Editing a minibinder against a Yersinia ruckeri fimbrial protein

The target is a fimbrial protein from Yersinia ruckeri, possibly just one domain of it.

Target sequence: YKRRGCTMNTPSVKLSFGTVQASKFSRVKSTSQPSTVDKIRLNCDPETSYFLTIKGKGVASHPDILELDQTSEASGIGVQLEAGDSSKDYQKMILNEETYMHKTGNNGSVTNRHIDIRARYFQTENKITPGTANASATFIITYQ

Starting binder, 75 residues: MRRYRVVVGEGLDDPKSLLVTLFTNGESSDPDRLRRHFNSQVALAREIKAEYPRYRGRIFLVDAETGEQELLFEQ

The two are predicted to dock like this:
Amino acid sequence: YKRRGCTMNTPSVKLSFGTVQASKFSRVKSTSQPSTVDKIRLNCDPETSYFLTIKGKGVASHPDILELDQTSEASGIGVQLEAGDSSKDYQKMILNEETYMHKTGNNGSVTNRHIDIRARYFQTENKITPGTANASATFIITYQ
Amino acid sequence: MRRYRVVVGEGLDDPKSLLVTLFTNGESSDPDRLRRHFNSQVALAREIKAEYPRYRGRIFLVDAETGEQELLFEQ
């Protein structure tokens, strides 16, 4: 069994939405346009599988939707997180669950990779209260 | 009024686990909102450490205008 690993040189991720109007949300499960994209950059050994786990508190009625930070004024929305292993193929992320991203090839060289991260606001309740809407999560990369 | 953020910083000192934190940061001048968010983040940090024993769970108070940081919590 080969020893495998990755190193990471991205200390944090910042995603921005700008102003999103409550009128853009028509019902529970409505989503906003995506945030700006940011990247988690990795350098991985050959034959290395890496995984992403996003730790955060989910909304009770929608456990994969991240609760807003307690500093937020808005209510009735949360944050849907999406990730792709490149600028393509974004998938909806499940909170607090390890998700396979990619396995590097067997070419003998360290491989530069990135995971692209974006978010959307997600309507969790019939009534939305407007205001500031911010969220926080911890991204953990594991490998084998 | 002075506005602050409670920010989770770099967390894992483990060569097999890497940490990236945060995409949006709520700022506030309300001490009660900041304290509630801080307490919520401490609770999350403790949950993560139970699964990842080398997780340090650093949490900072950051001045929203100057960017100056003060470490509030680590494990």

The site takes in target strands around Met8, Lys55 and Ala137 to Tyr143, with loops including Thr10 to Val13 and Asp69 to Glu73. Every structure and outcome here is computed; none is measured. Each design is compared with the template, the best binder so far, and all edited residues are the binder's.

Q: What happens with methionine in place of both Arg33 and Leu34?

A: The modelled interaction gets much weaker, with no reliable pose. In the template's helix, Arg33 hydrogen-bonds to the backbone of target Gln70 and Ser72, while Leu34 only grazes target Thr71. Methionine's side chain cannot donate those bonds, a plausible cause.

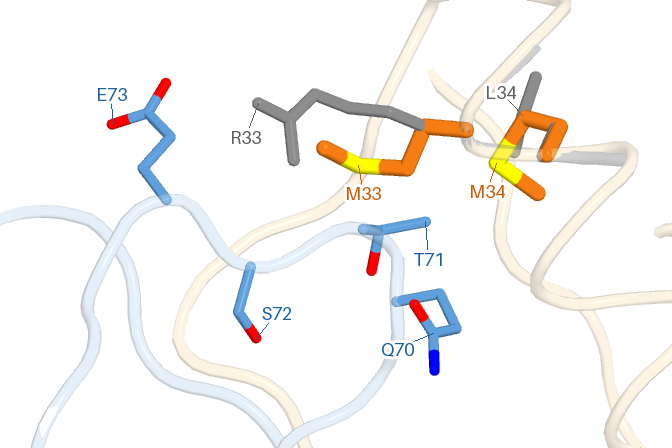
Met33 and Met34 overlaid on the earlier pose by target Gln70 to Glu73, with old side chains gray, new ones orange and target residues blue. Throughout, dashed lines are the polar contacts of just the one model drawn; the discussion ignores those that don't recur across predictions.

Q: How about leucine in place of Val8 and glutamine in place of Arg33?

A: This design scores below the template and has no convincing pose. Val8, in the first strand, makes no lasting target contact. Glutamine is shorter than arginine and uncharged, so it may serve the target loop less well.

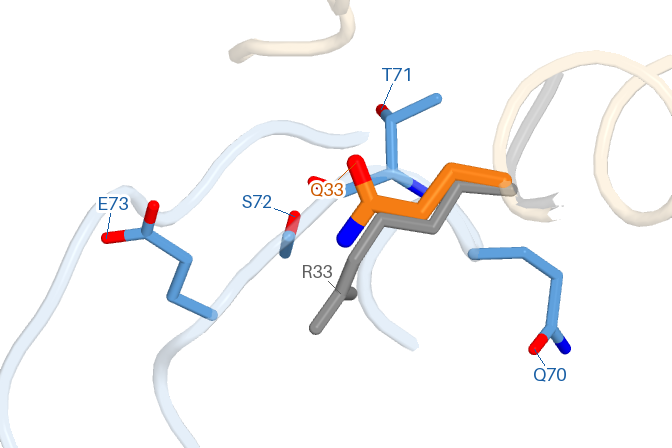
Gln33 overlaid on the earlier pose by target Gln70 to Glu73.

Q: What about alanine in place of Ser17 and proline in place of Phe23?

A: The pair comes out far ahead in the prediction and becomes the template. Position 17, in the second strand, stays at the interface's margin. In the following loop, Phe23's backbone bond to target Val13 and packing on Lys14, Leu15 and Ala135 give way to proline resting on target Ser12. Binder Thr21 and Thr24 gain hydrogen bonds to target Pro11 and Asp69, respectively. Proline may stiffen the loop helpfully, but neither edit is tested alone.

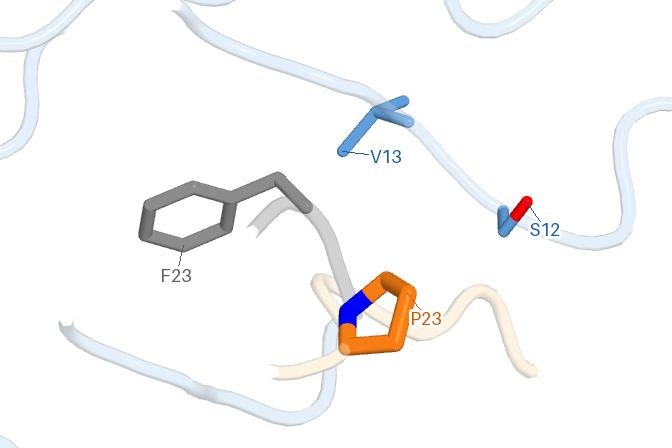
Pro23 by target Ser12 and Val13, with the old binder overlaid on the new pose.

Q: How does lysine in place of Glu51 fare?

A: The modelled interaction weakens. From the helix, Glu51 forms a salt bridge with target Lys55. The new lysine finds no steady partner, probably because like charges repel.

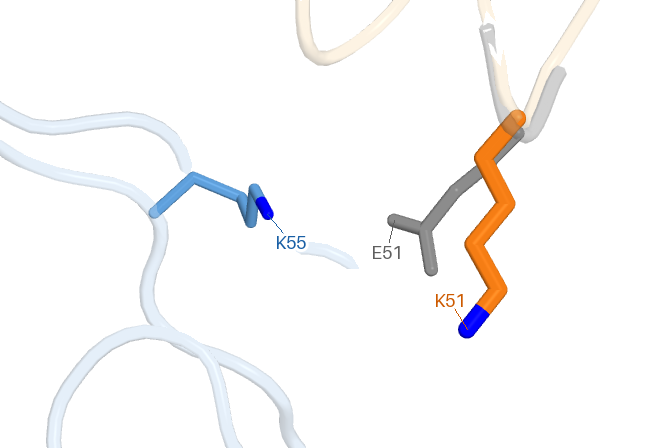
Lys51 and target Lys55.

Q: What follows from valine in place of Leu19 and threonine in place of Val20?

A: The design scores above the template and replaces it. Both sit in the second strand, where position 19 remains peripheral. Thr20 keeps valine's packing on target Met8 and Ile40 and its backbone bond to Phe139, and adds hydrogen bonds to the backbone of target Thr10, Pro11 and Ser12. Its hydroxyl plausibly suits this partly polar pocket, though the credit is shared.

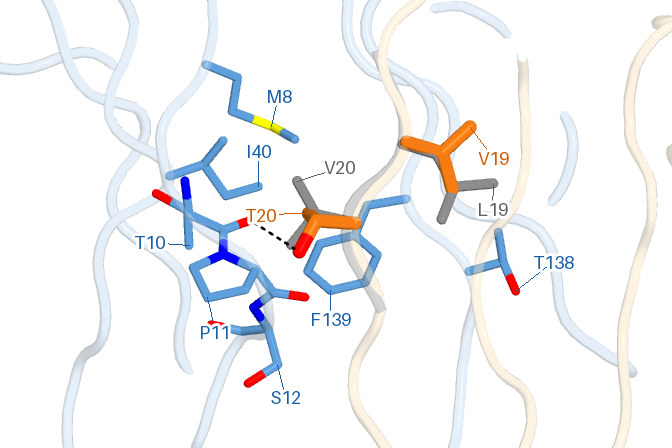
Val19 and Thr20 with target Met8, Thr10 to Ser12, Ile40 and Phe139.

Q: What does leucine in place of Asn25 do?

A: It falls far behind in the prediction. Asn25, in a loop, just brushes target Asn134, and leucine makes no steady contact. Binder Leu22 loses target Ser136 and binder His37 loses target Gln70, but other contacts form, leaving so large a drop poorly explained.

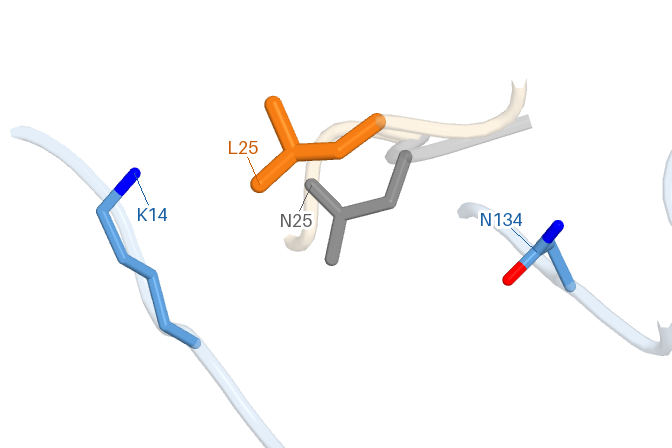
Leu25 with target Lys14 and Asn134.

Q: And arginine in place of Thr21?

A: The modelled interaction gets stronger, making this the template. The strand's backbone bond to target Val13 persists, and arginine adds a hydrogen bond to target Thr138. That longer polar reach seems to outweigh losing the bond from binder Thr24 to target Asp69.

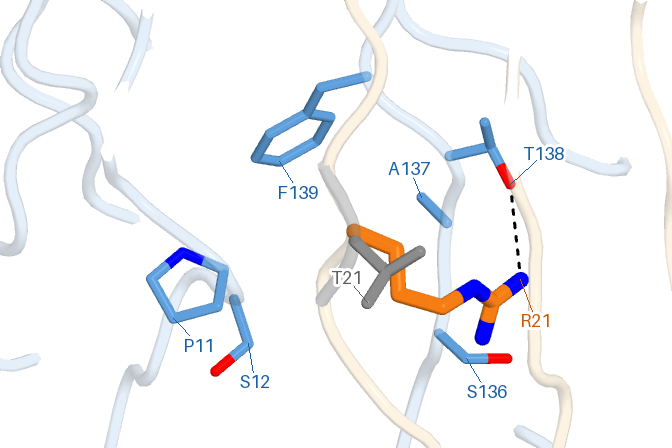
Arg21 with target Pro11, Ser12 and Ser136 to Phe139.

Q: What about valine in place of Leu22 and glutamate in place of Arg33?

A: This scores far below the template, without a dependable pose. Leu22, in the second strand, packs against target Leu15, Ala135 and Ser136, which valine may be too short to reach. Glutamate also puts negative charge near target Glu73. Either could hurt.

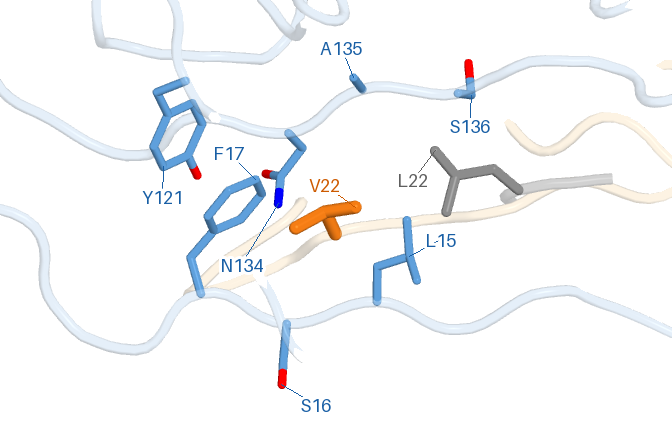
Val22 overlaid on the earlier pose by target Leu15 and Asn134 to Ser136.

Q: How do alanine in place of Leu12 and glycine in place of Asn25 fare?

A: The modelled interaction is much weaker. Leu12's faint touch on target Ile140, from the first strand, disappears. Gly25 gains a backbone bond to target Asp69, but binder Pro23 leaves target Ser12 and binder His37 loses its bond to target Gln70. Glycine may loosen the loop.

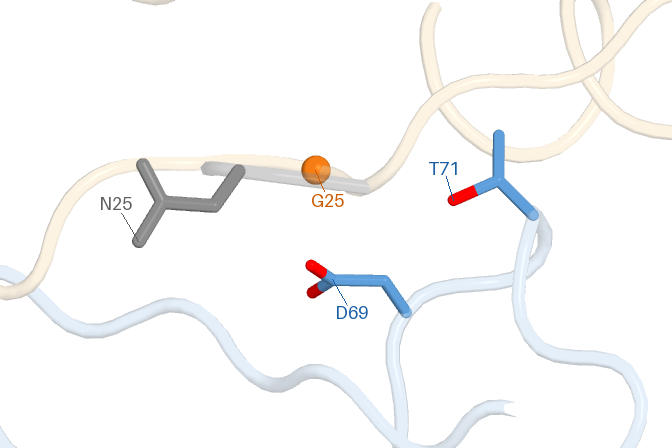
Gly25 by target Asp69 and Thr71, with the old binder overlaid on the new pose.

Q: What comes of asparagine in place of Ser28 and phenylalanine in place of His37?

A: They come out behind in the prediction. Asn28, in a loop, keeps its packing on target Thr71 and adds a bond to its backbone. Phe37 still lies against target Asp69 to Thr71, but lacks histidine's hydrogen bond to Gln70. That loss may matter, despite gains elsewhere.

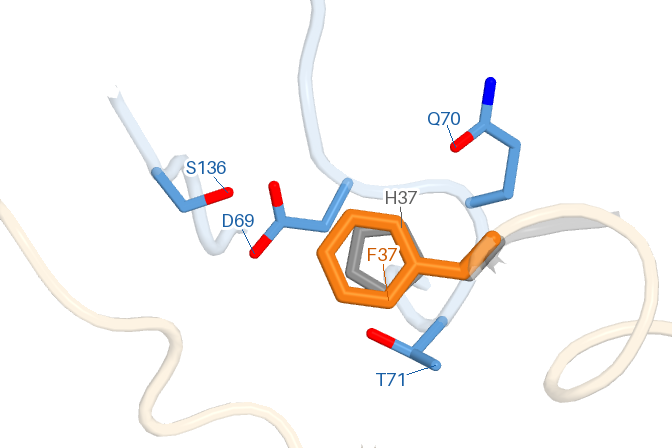
Phe37 with target Asp69 to Thr71 and Ser136.

Q: What about phenylalanine in place of Arg21 and glycine in place of Pro23?

A: The design scores well below the template. Phe21 trades the bond to target Thr138 for packing on Ser136 and Ala137. Gly23 swaps packing on target Ser12 for a backbone bond to Val13. The new contacts apparently cannot replace a polar link and a rigid loop residue.

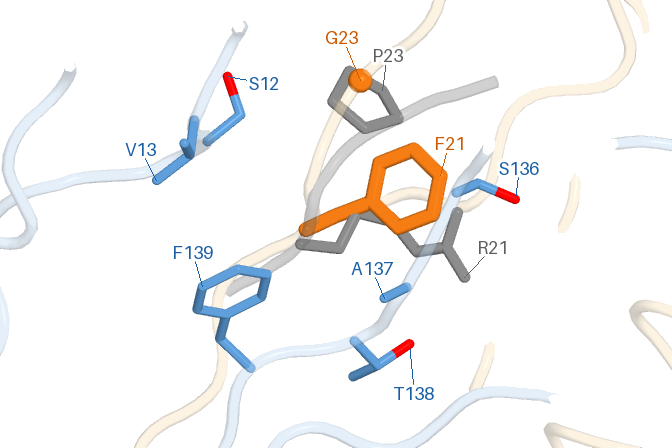
Phe21 and Gly23 with target Ser12, Val13 and Ser136 to Phe139.

Q: And isoleucine in place of Thr20 with glutamine in place of His37?

A: The modelled interaction weakens sharply. Isoleucine still packs on target Met8 and Ile40, but without a hydroxyl it loses the bonds to Thr10, Pro11 and Ser12. Gln37 keeps the bond to target Gln70 and adds one to Asp69, so position 20 is the likelier cause.

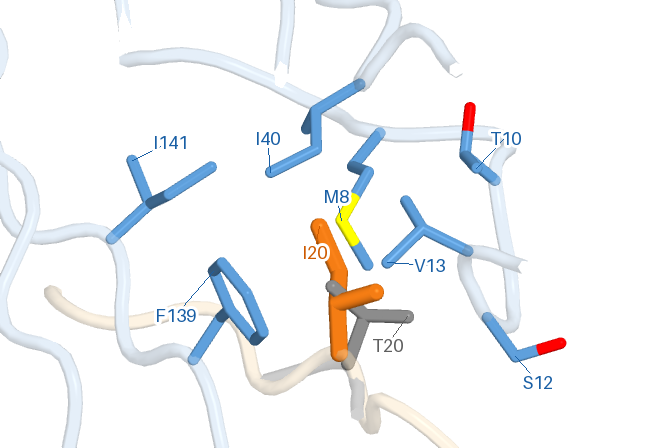
Ile20 with target Met8, Thr10, Ser12, Val13, Ile40 and Phe139.

Q: What happens with valine in place of Leu22 and proline in place of Glu47?

A: The pair lands far behind in the prediction, with no trustworthy pose. Valine again shortens the side chain facing target Leu15. Proline removes the acid paired with target Lys55 and may kink the helix.

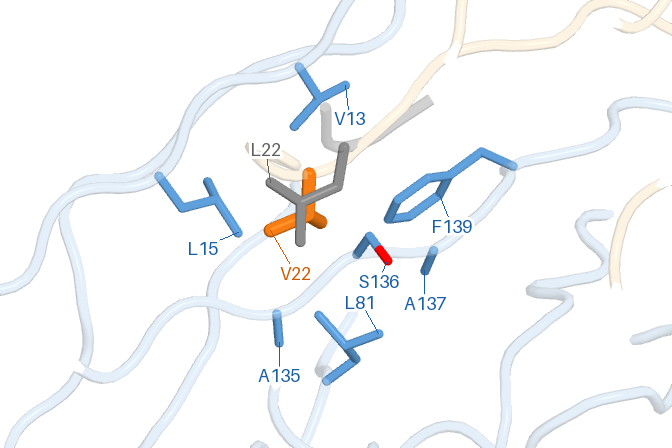
Val22 with target Val13, Leu15 and Ala135 to Ala137.

Q: How about methionine in place of Leu18 and aspartate in place of Leu34?

A: It scores far below the template, and no pose is convincing. Leu18, in the second strand, nestles against target Cys6, Thr7, Met8 and Tyr143, where flexible methionine may fit less snugly. Leu34 hardly meets the target, so aspartate might instead unsettle the binder's fold.

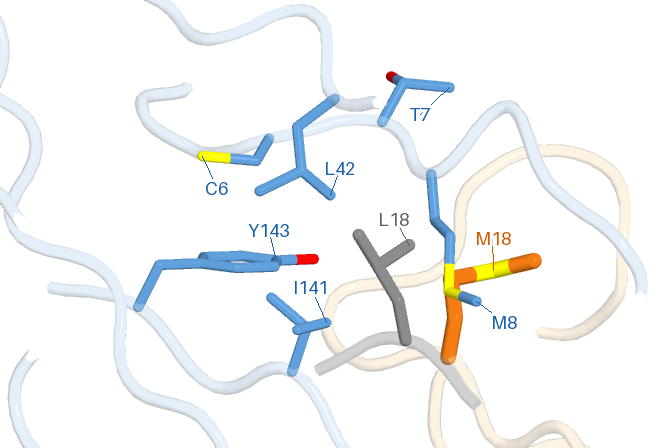
Met18 with target Cys6 to Met8, Leu42, Ile141 and Tyr143.

Q: What do tyrosine in place of Leu34 and histidine in place of Ile48 bring?

A: The modelled interaction gets far weaker, again without a reliable pose. Ile48 packs from the helix onto target Lys55 and Thr138, a spot that may not suit a polar ring. Bulky Tyr34 could equally disturb the fold.

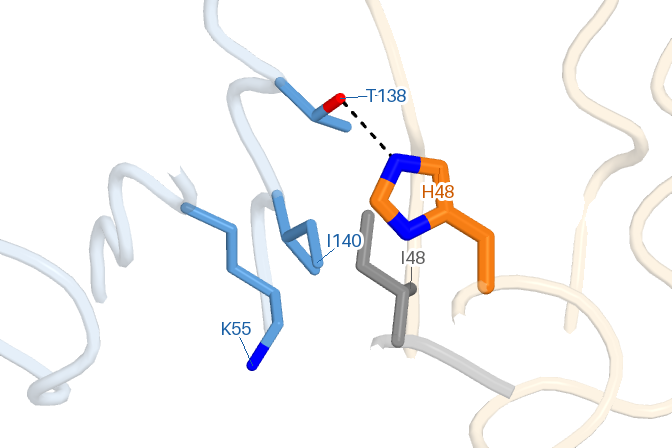
His48 with target Lys55, Thr138 and Ile140.

Q: How does arginine in place of Lys16 fare?

A: It comes out behind in the prediction. Both positive side chains only skim target Ile141 to Tyr143 from a loop, so the contacts offer no explanation.

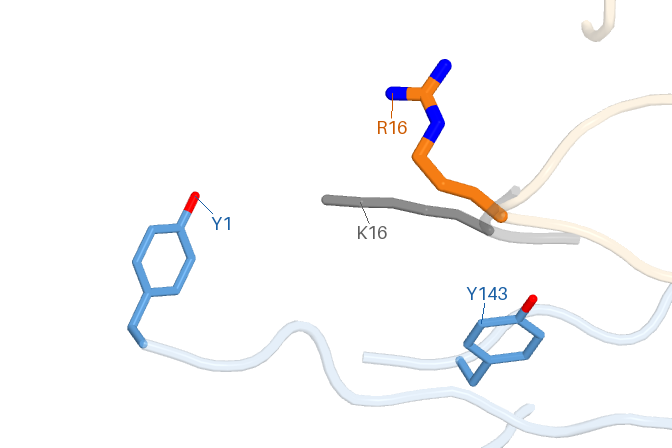
Arg16 with target Tyr1 and Tyr143.

Q: What about leucine in place of Arg21?

A: This scores far below the template. The bonds to target Val13 and Thr138 vanish, the pose shifts, and binder Thr20 loses its hold on target Pro11, Ser12 and Ile40. A polar residue here appears to help seat the strand.

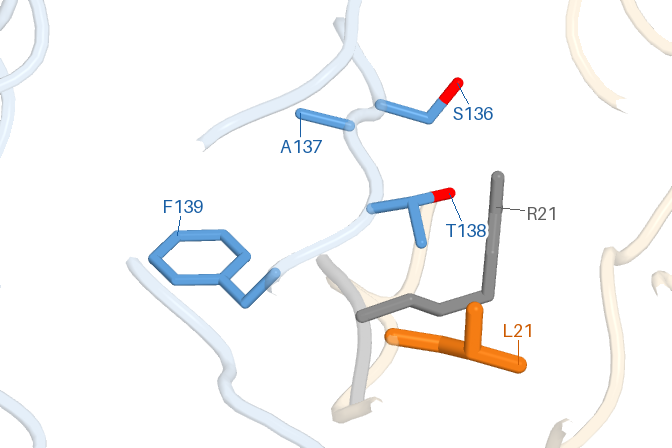
Leu21 with target Ser136 to Phe139.

Q: What does leucine in place of Asn25 do on the present template?

A: The prediction is essentially level, and the template stays. Asn25 has no steady contact, and leucine just grazes target Asn134. The same edit cost heavily before Arg21 arrived, so its effect may depend on context.

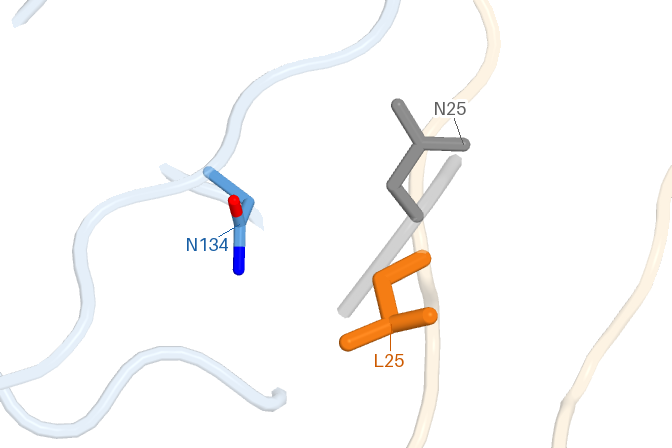
Leu25 and target Asn134.

The best design carries Ala17, Val19, Thr20, Arg21 and Pro23, and comes out far ahead of the start, with a confidently predicted interface.

Final sequence: MRRYRVVVGEGLDDPKALVTRLPTNGESSDPDRLRRHFNSQVALAREIKAEYPRYRGRIFLVDAETGEQELLFEQ

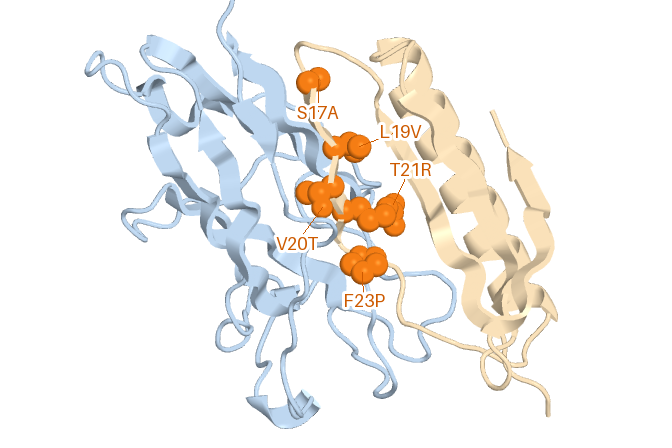
The final complex, with the target pale blue, the binder pale orange and changed side chains as orange spheres.

The predictions favor a binder strand paired with target Val13, Ala137, Phe139 and Ile141. Along it they favor leucines at binder positions 18 and 22, a small hydroxyl-bearing residue at 20, and a long hydrogen-bond donor at 21 reaching target Thr138, with proline at 23. On the helix they favor Arg33 and His37 against target Asp69 to Glu73, and acids at 47 and 51 with nonpolar Ile48 around target Lys55.

They disfavor positive charge at 51, purely hydrophobic side chains at 20 or 21, and replacing Arg33 or Leu34. The evidence is firmest at 21 and 51, which are edited alone; most other preferences are inferred from paired edits.